# Designing a minibinder against a DUF317 protein

The binder covered a patch of β-strands and neighbouring loops on a DUF317 domain-containing protein from Streptomycetaceae. This surface offered small residues, exposed aromatic rings and several charged side chains.

Target sequence: MLDNPSHHTRDALADAASTGPHPRTPPLAASTDDGRAWLTDPGAPHHVLATLRDAGWGVAEDRSANVYTSSPDACAFVRFTPEHPGGARGPLWEVAVDDHRGDDWTQTFDDSTPSELVHAFVTALLTTRRRTESV

Starting binder, 89 residues: LSRFYQLEVEILTDDDIDEVLAQLPDDPDQPATLLVRISDGDDDDPTRFLVKPLPVGEVRAELEEIRAQYRAGGRSGARIRISVFYDER

In silico complex, binder last:
Amino acid sequence: MLDNPSHHTRDALADAASTGPHPRTPPLAASTDDGRAWLTDPGAPHHVLATLRDAGWGVAEDRSANVYTSSPDACAFVRFTPEHPGGARGPLWEVAVDDHRGDDWTQTFDDSTPSELVHAFVTALLTTRRRTESV
Amino acid sequence: LSRFYQLEVEILTDDDIDEVLAQLPDDPDQPATLLVRISDGDDDDPTRFLVKPLPVGEVRAELEEIRAQYRAGGRSGARIRISVFYDER
């Protein structure tokens, strides 16, 4: 009955959203901050998961806050596993594609990969267009 | 806001499918989500999974199809875990 939504995810989002309003937008994507140390802060998963849900993917969250998602055509899969089953170690994120014709691939992101980068990857997965074949 | 994780069973035999069916809600129109996870070997970490939002009646139909496959010769070597999620009313 009482299964709280991912409150630890909300806490991480609150931290990420605590900046003051209206900071200046950096004029150049690569040059406003010399340090790349922030690129090891995973942040919160919610934007990735919301994007997948809004794209019509099936979404399931288990009691350990692991989230499994599948595309409607069952060819693409994304999971978020902060608590791997059986206490195993493994990547925080996994993206997999299976063409059901013998080819597949998997991309993982560990628990230090910023969710913004995972989000960019997933967004590209969702928007990559079918290549046009010529005869 | 509240989510209920009501049922998770590893399917090793077709008797395990009976266990899942017996625990599902009676209302066939109740919204649910079926998660199927498939793994190889002793590892609990799935290599494939599928998530389908379905009403309970359709979840029952999917489980019956899996049972039929087991009875027709089954798939050995792969471990299948079935989870069904639904909100308590």

All structures and binding outcomes described here were computed, and none was measured. In each round, a script made one or more changes to the binder, and the variant was compared with the best design so far.

## The strands facing the target's Y68

Round 1 tested R37Q on the binder's second strand, where the arginine lay against the target's Y68 and hydrogen-bonded to it. The prediction was a large loss in affinity. The glutamine only grazed Y68, the binder shifted, and its D44 left the target's P85. Arginine's long chain and flat, charged tip probably suited the aromatic ring better than a shorter, neutral amide.

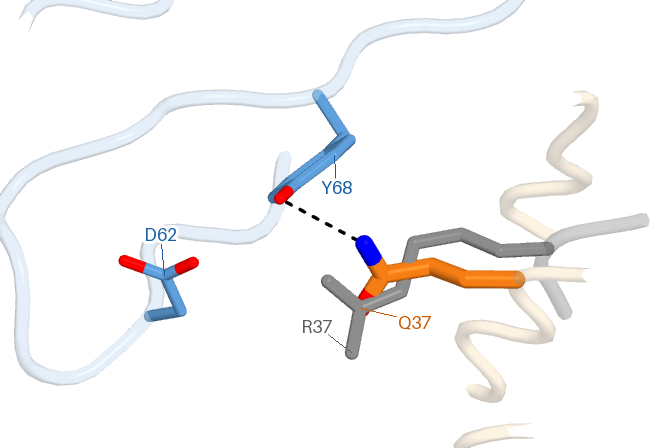
R37Q near the target's D62 and Y68, with the old side chain gray, the new one orange and target residues blue. These views use one predicted model apiece and draw its polar contacts as dashes; the text follows the consensus of the predictions, so the two can differ.

Round 2 combined Y5I/F49I/L50D. The binder's Y5 had no stable contact, F49 rested on the target's Y68, F77 and R79, and L50 brushed its S70 and A74. Against the starting design, the variant lost heavily on predicted affinity. No reliable binding arrangement emerged. Removing an aromatic ring and putting a charge beside it could both have hurt, but their effects could not be separated.

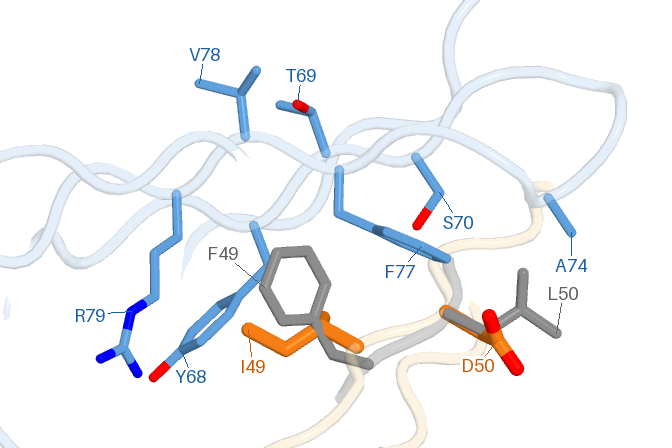
F49I/L50D laid onto the earlier pose, near the target's Y68, A74, F77 and R79.

Round 3 introduced L1K/L50E/F85N. The binder's L1 made no lasting contact, L50 lay at the edge of the site, and F85, on the fourth strand, covered the target's A60 and E61. With these changes, computed affinity fell sharply. The binder could not be placed with confidence. Two hydrophobic strand residues had become polar, which may have weakened the interface or the binder's own fold.

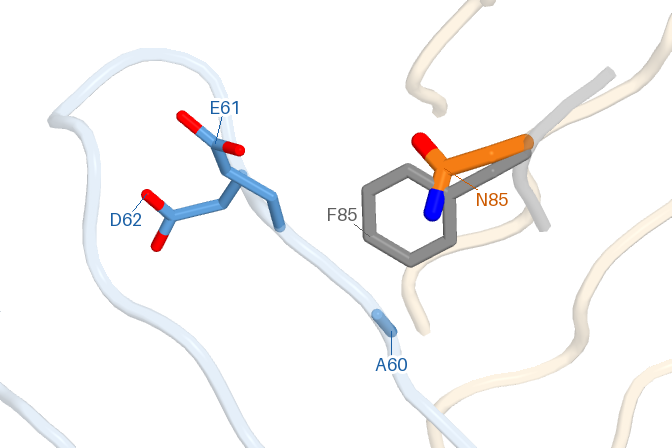
F85N laid onto the earlier pose, beside the target's A60, E61 and D62.

Round 4 tried R3H/L35Y/F49Q. The binder's R3 was free of the target, while L35 sat against the target's A60 and Y68, and F49 met Y68 as well. Carrying these changes, the modelled complex appeared far less stable. Its geometry was uncertain. Tyrosine may have crowded the leucine's space, and glutamine offered less nonpolar surface than phenylalanine, but neither was tested alone.

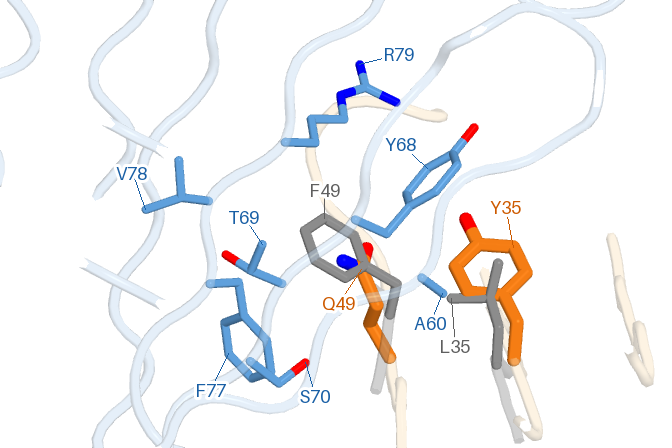
L35Y/F49Q laid onto the earlier pose, near the target's A60, Y68, F77 and R79.

## Around the target's R79 and Y68

Round 5 made two loop changes, R3P/P46Y. The binder's R3 had no regular partner, and P46 only skimmed the target's Y68 and R79. The calculation pointed to a gain in affinity, and this became the best design so far. The binder shifted, and Y46 formed a backbone hydrogen bond with the target's R79, while P3 stayed unengaged. Replacing proline frees a backbone NH and loosens a loop, which may have allowed that bond, although the gain belonged to the pair.

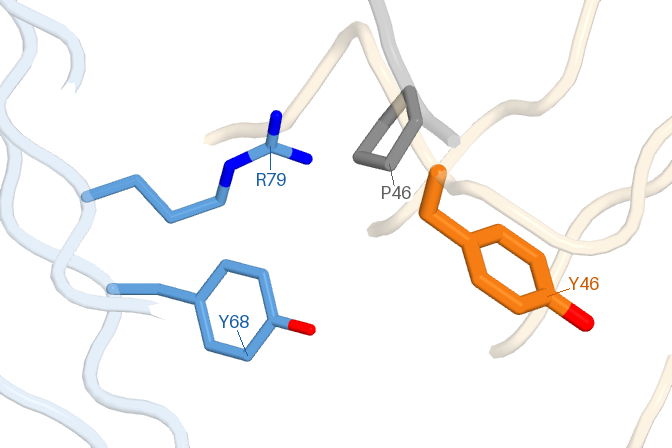
P46Y beside the target's Y68 and R79.

Round 6 tested L35A, shortening the leucine that touched the target's A60 and Y68. Against the best design so far, the variant lost badly on predicted affinity. Alanine made no sustained contact, and the binder moved. Its R37 and F49 both left Y68, and R37 lost a salt bridge it had by then formed with the target's D62. The leucine therefore seemed to brace its neighbours as well as supplying its own hydrophobic contact.

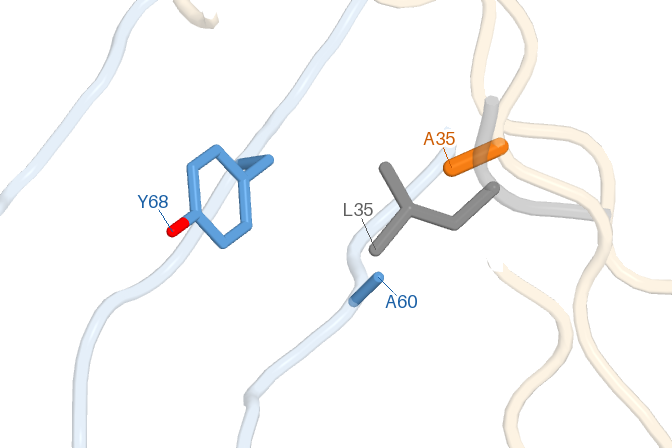
L35A opposite the target's A60 and Y68.

Round 7 tested F49W on the third strand, where the phenylalanine now lay against the target's Y68, F77, V78 and R79. With tryptophan there, predicted affinity rose, and the change was carried forward. W49 kept those partners, reached the target's E94 and hydrogen-bonded to the backbone of its T69. The larger indole probably filled the site more fully, and its ring NH supplied a donor that phenylalanine lacks.

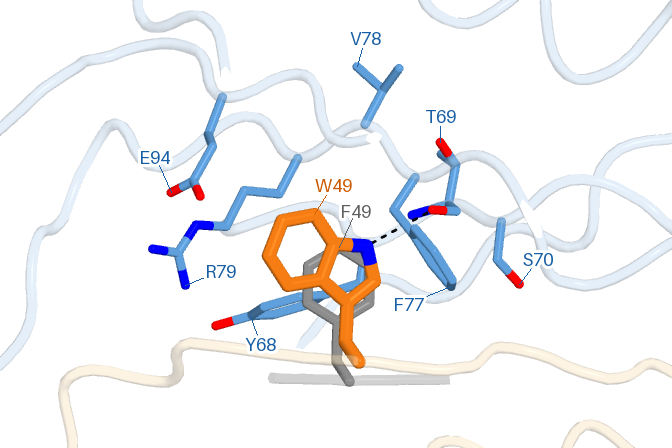
F49W among the target's Y68, T69, F77, V78, R79 and E94.

## The rim and the strands beside it

Round 8 made the change L1S at the binder's N terminus, which in the current model touched the target's R53. Carrying serine, the complex was computed to be about as stable as before, so L1 stayed. The contact with R53 disappeared, suggesting that this peripheral packing had contributed little.

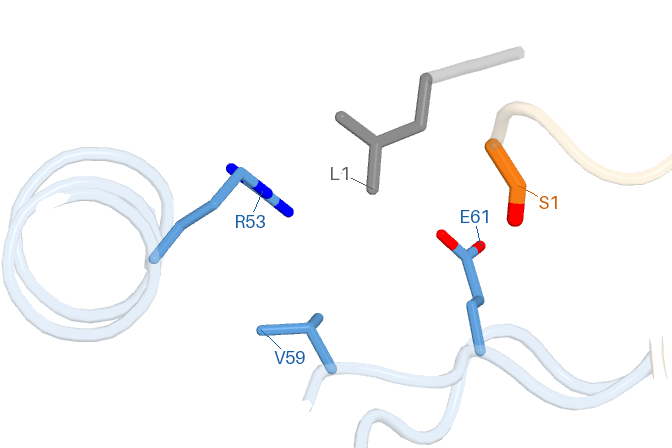
L1S near the target's R53, V59 and E61.

Round 9 paired L35Q/R48S. The binder's L35 bridged the target's A60 and Y68, while R48 lay on the target's F77 and formed a salt bridge with its D98. The likely result, by calculation, was a large drop in affinity. Q35 kept A60 but lost Y68, S48 held no contact, and the binder's V51 left the target's T69. Weaker packing at 35 would fit the alanine result, but losing the arginine could also have mattered.

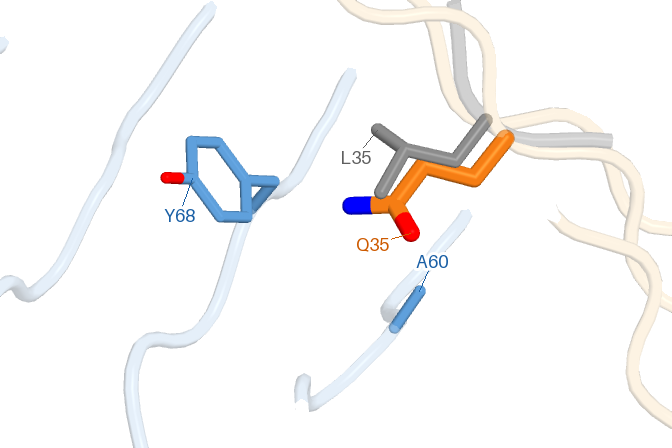
L35Q opposite the target's A60 and Y68.

Round 10 combined Y5A/D45E/T47D. Of these binder residues, only D45 had a steady partner, forming a salt bridge with the target's R79. Against the best design so far, the variant won on predicted affinity and took its place. E45 exchanged the salt bridge for packing and a hydrogen bond with the target's H84, while A5 and D47 made no stable contact. Glutamate's extra reach may have suited that target loop, but indirect effects of the other two changes remained possible.

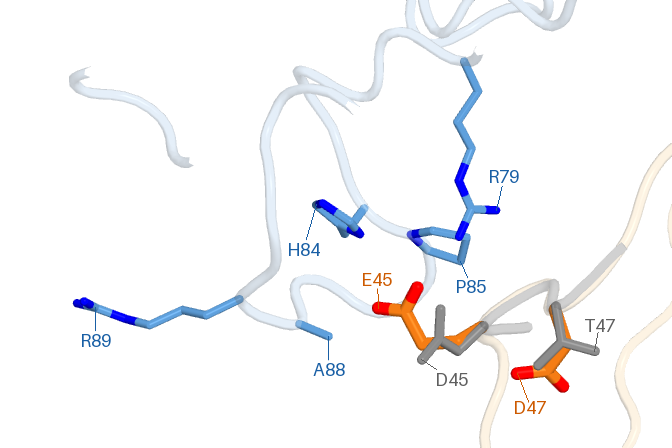
D45E/T47D near the target's R79, H84 and P85.

## The target strand around A60 and the binder's N terminus

Round 11 introduced F4V/L35Y/V51R. The binder's F4 leaned on the target's R63, and L35 on its A60 and Y68. The binder's V51 nestled among the target's G58, V59, A60, Y68 and T69, with a backbone hydrogen bond to S70. With all three replaced, modelled affinity fell steeply. No dependable pose was found. A long, charged arginine was plausibly a poor fit for the snug valine site, though tyrosine at 35 had also featured in an earlier loss.

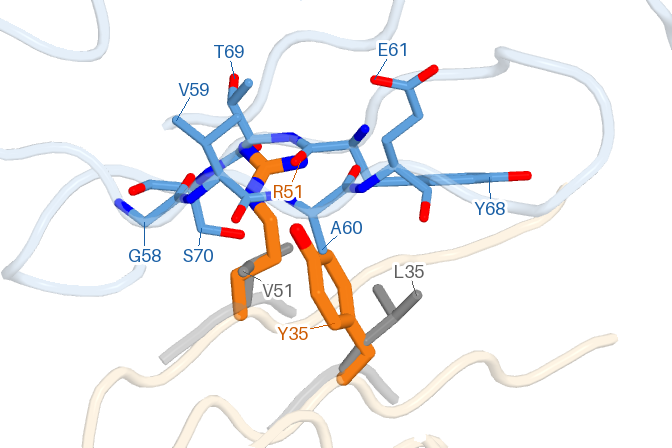
L35Y/V51R laid onto the earlier pose, near the target's G58, V59, A60, Y68 and S70.

Round 12 revisited L1S, now in a design whose L1 had no persistent target contact. The predicted complex appeared as stable as the best design so far, which was retained. Serine found no partner either, consistent with a terminus that mattered little to the interface.

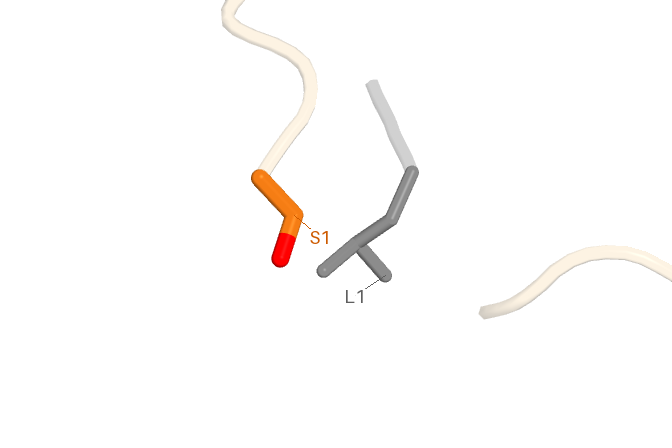
L1S, with the old binder laid onto the new pose and no target residue close enough to draw.

Round 13 tried F4M/L35K/V51P, again replacing the binder residues that met the target's R63, its A60 and Y68, and its G58 to A60 stretch. The forecast was a large loss in affinity. The model gave no trustworthy arrangement. Proline lacks a backbone NH and might have disrupted the pairing with the target's S70, while lysine brought charge to a hydrophobic contact. The blame could not be divided among the three changes.

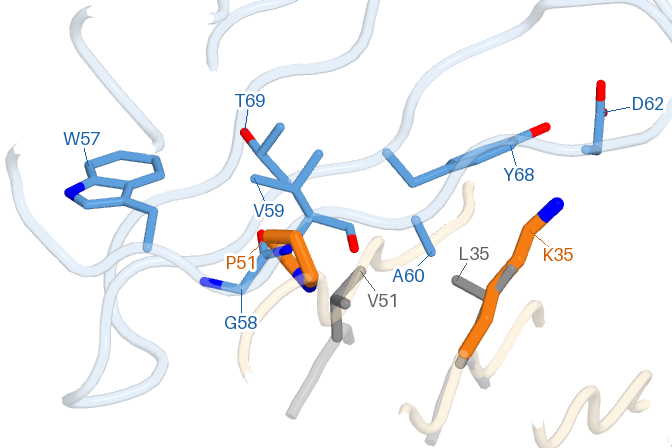
L35K/V51P laid onto the earlier pose, near the target's G58, V59, A60 and Y68.

## The polar contacts and the binder's periphery

Round 14 tested R37T, replacing the arginine that rested on the target's Y68 and paired with its D62. Against the best design so far, the variant lost by a wide margin on computed affinity. Threonine still touched Y68 but could not make the salt bridge, and the binder's E45 lost its hydrogen bond to the target's H84. Together with the glutamine result, this suggested that position 37 needed reach and positive charge.

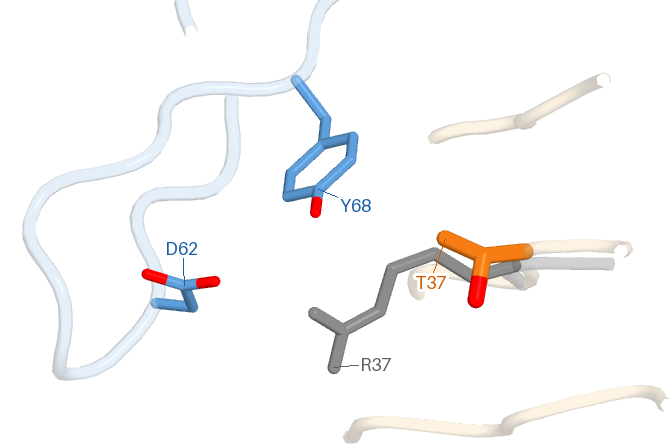
R37T beside the target's D62 and Y68.

Round 15 made the change Q6T on the binder's first strand, where glutamine had no steady target contact. With threonine in place, predicted affinity held, and Q6 was kept. The new side chain was equally uninvolved, which probably explained the tolerance.

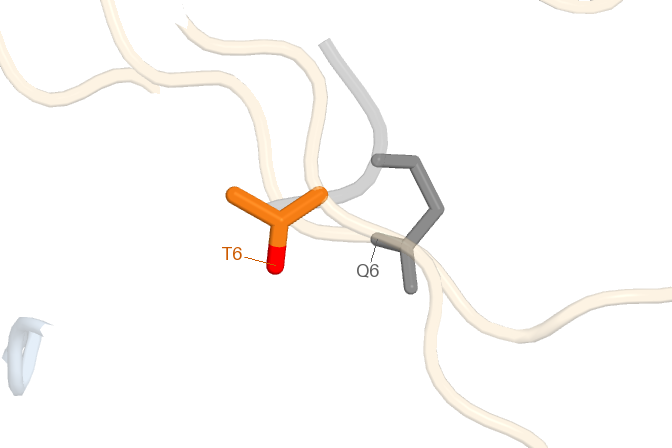
Q6T, with no target residue close enough to draw.

Round 16 combined R37T/E45R/A78I. The binder's R37 engaged the target's D62 and Y68, E45 engaged its H84, and A78 had no partner. Carrying these changes, the modelled complex appeared less stable. T37 scarcely reached Y68, and neither R45 nor I78 held a contact. The binder's D44 left the target's P85 and its V51 left A60, while its R48 and F85 gained packing on F77 and D62, respectively. The loss was milder than with R37T alone, and the contacts did not clearly explain why.

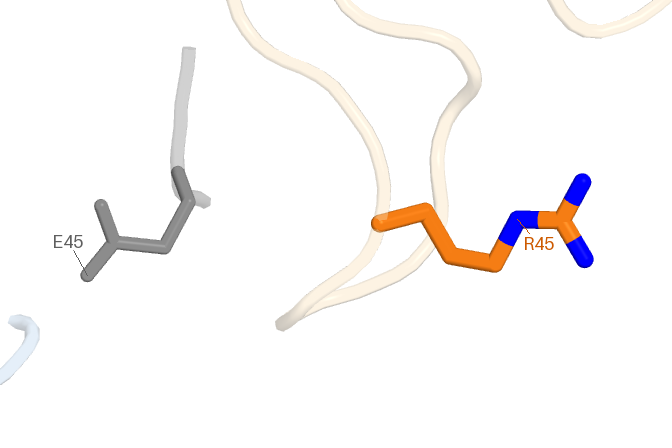
E45R, with the old binder laid onto the new pose and no target residue close enough to draw.

Round 17 tested A5R/D44E/E45D. The binder's A5 was unengaged, D44 touched the target's P85, and E45 was hydrogen-bonded to its H84. The prediction was no real difference in affinity, so the changes were not adopted. R5 found no partner, and E44 reached the target's G86, hydrogen-bonding to its backbone. D45 bonded to H84, touched P85 and restored the salt bridge with R79. This acidic loop apparently had more than one comparable arrangement, so glutamate at 45 did not seem essential.

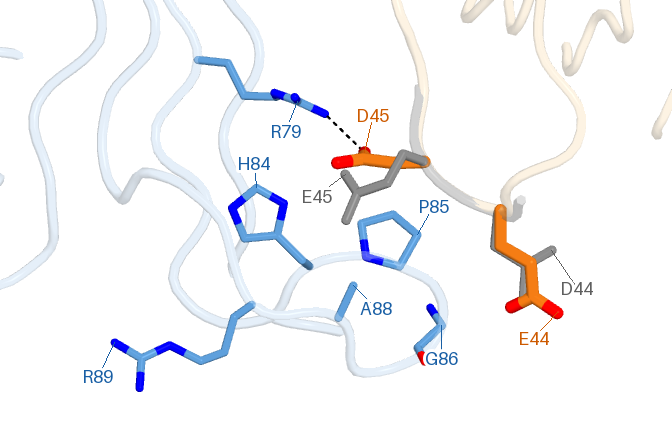
D44E/E45D near the target's R79, H84, P85 and G86.

## The interface as a whole

The best design overall came from round 10 and carried R3P/Y5A/D45E/P46Y/T47D/F49W. Its interface was modelled with confidence, and its predicted binding was far better than that of the starting design.

Final binder: LSPFAQLEVEILTDDDIDEVLAQLPDDPDQPATLLVRISDGDDDEYDRWLVKPLPVGEVRAELEEIRAQYRAGGRSGARIRISVFYDER

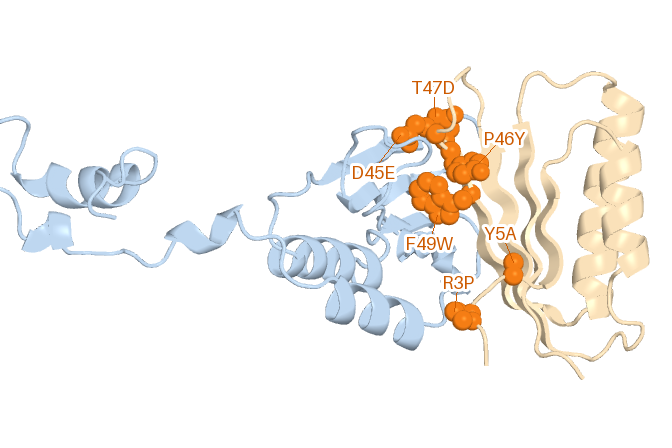
The final complex, with the target pale blue, the binder pale orange and side chains that differ from the start shown as orange spheres.

The predictions favored a binder that surrounded the target's Y68. The clearest evidence, from single changes, supported leucine at 35 against the target's A60 and Y68, arginine at 37 spanning Y68 and D62, and tryptophan at 49 reaching F77, R79 and the T69 backbone. Compact V51, with its backbone bond to the target's S70, and hydrophobic L50 and F85 also appeared worth keeping, although they were only changed in combinations.

At the rim, the predictions favored an acidic residue at 45 near the target's H84 and R79, and tyrosine over proline at 46, again on evidence from combined changes. Binder positions 1 and 6 tolerated the substitutions tried. The changes to avoid were shrinking L35, replacing R37 with a shorter neutral residue, and combinations that put charge, polar groups or proline in place of the hydrophobic strand contacts.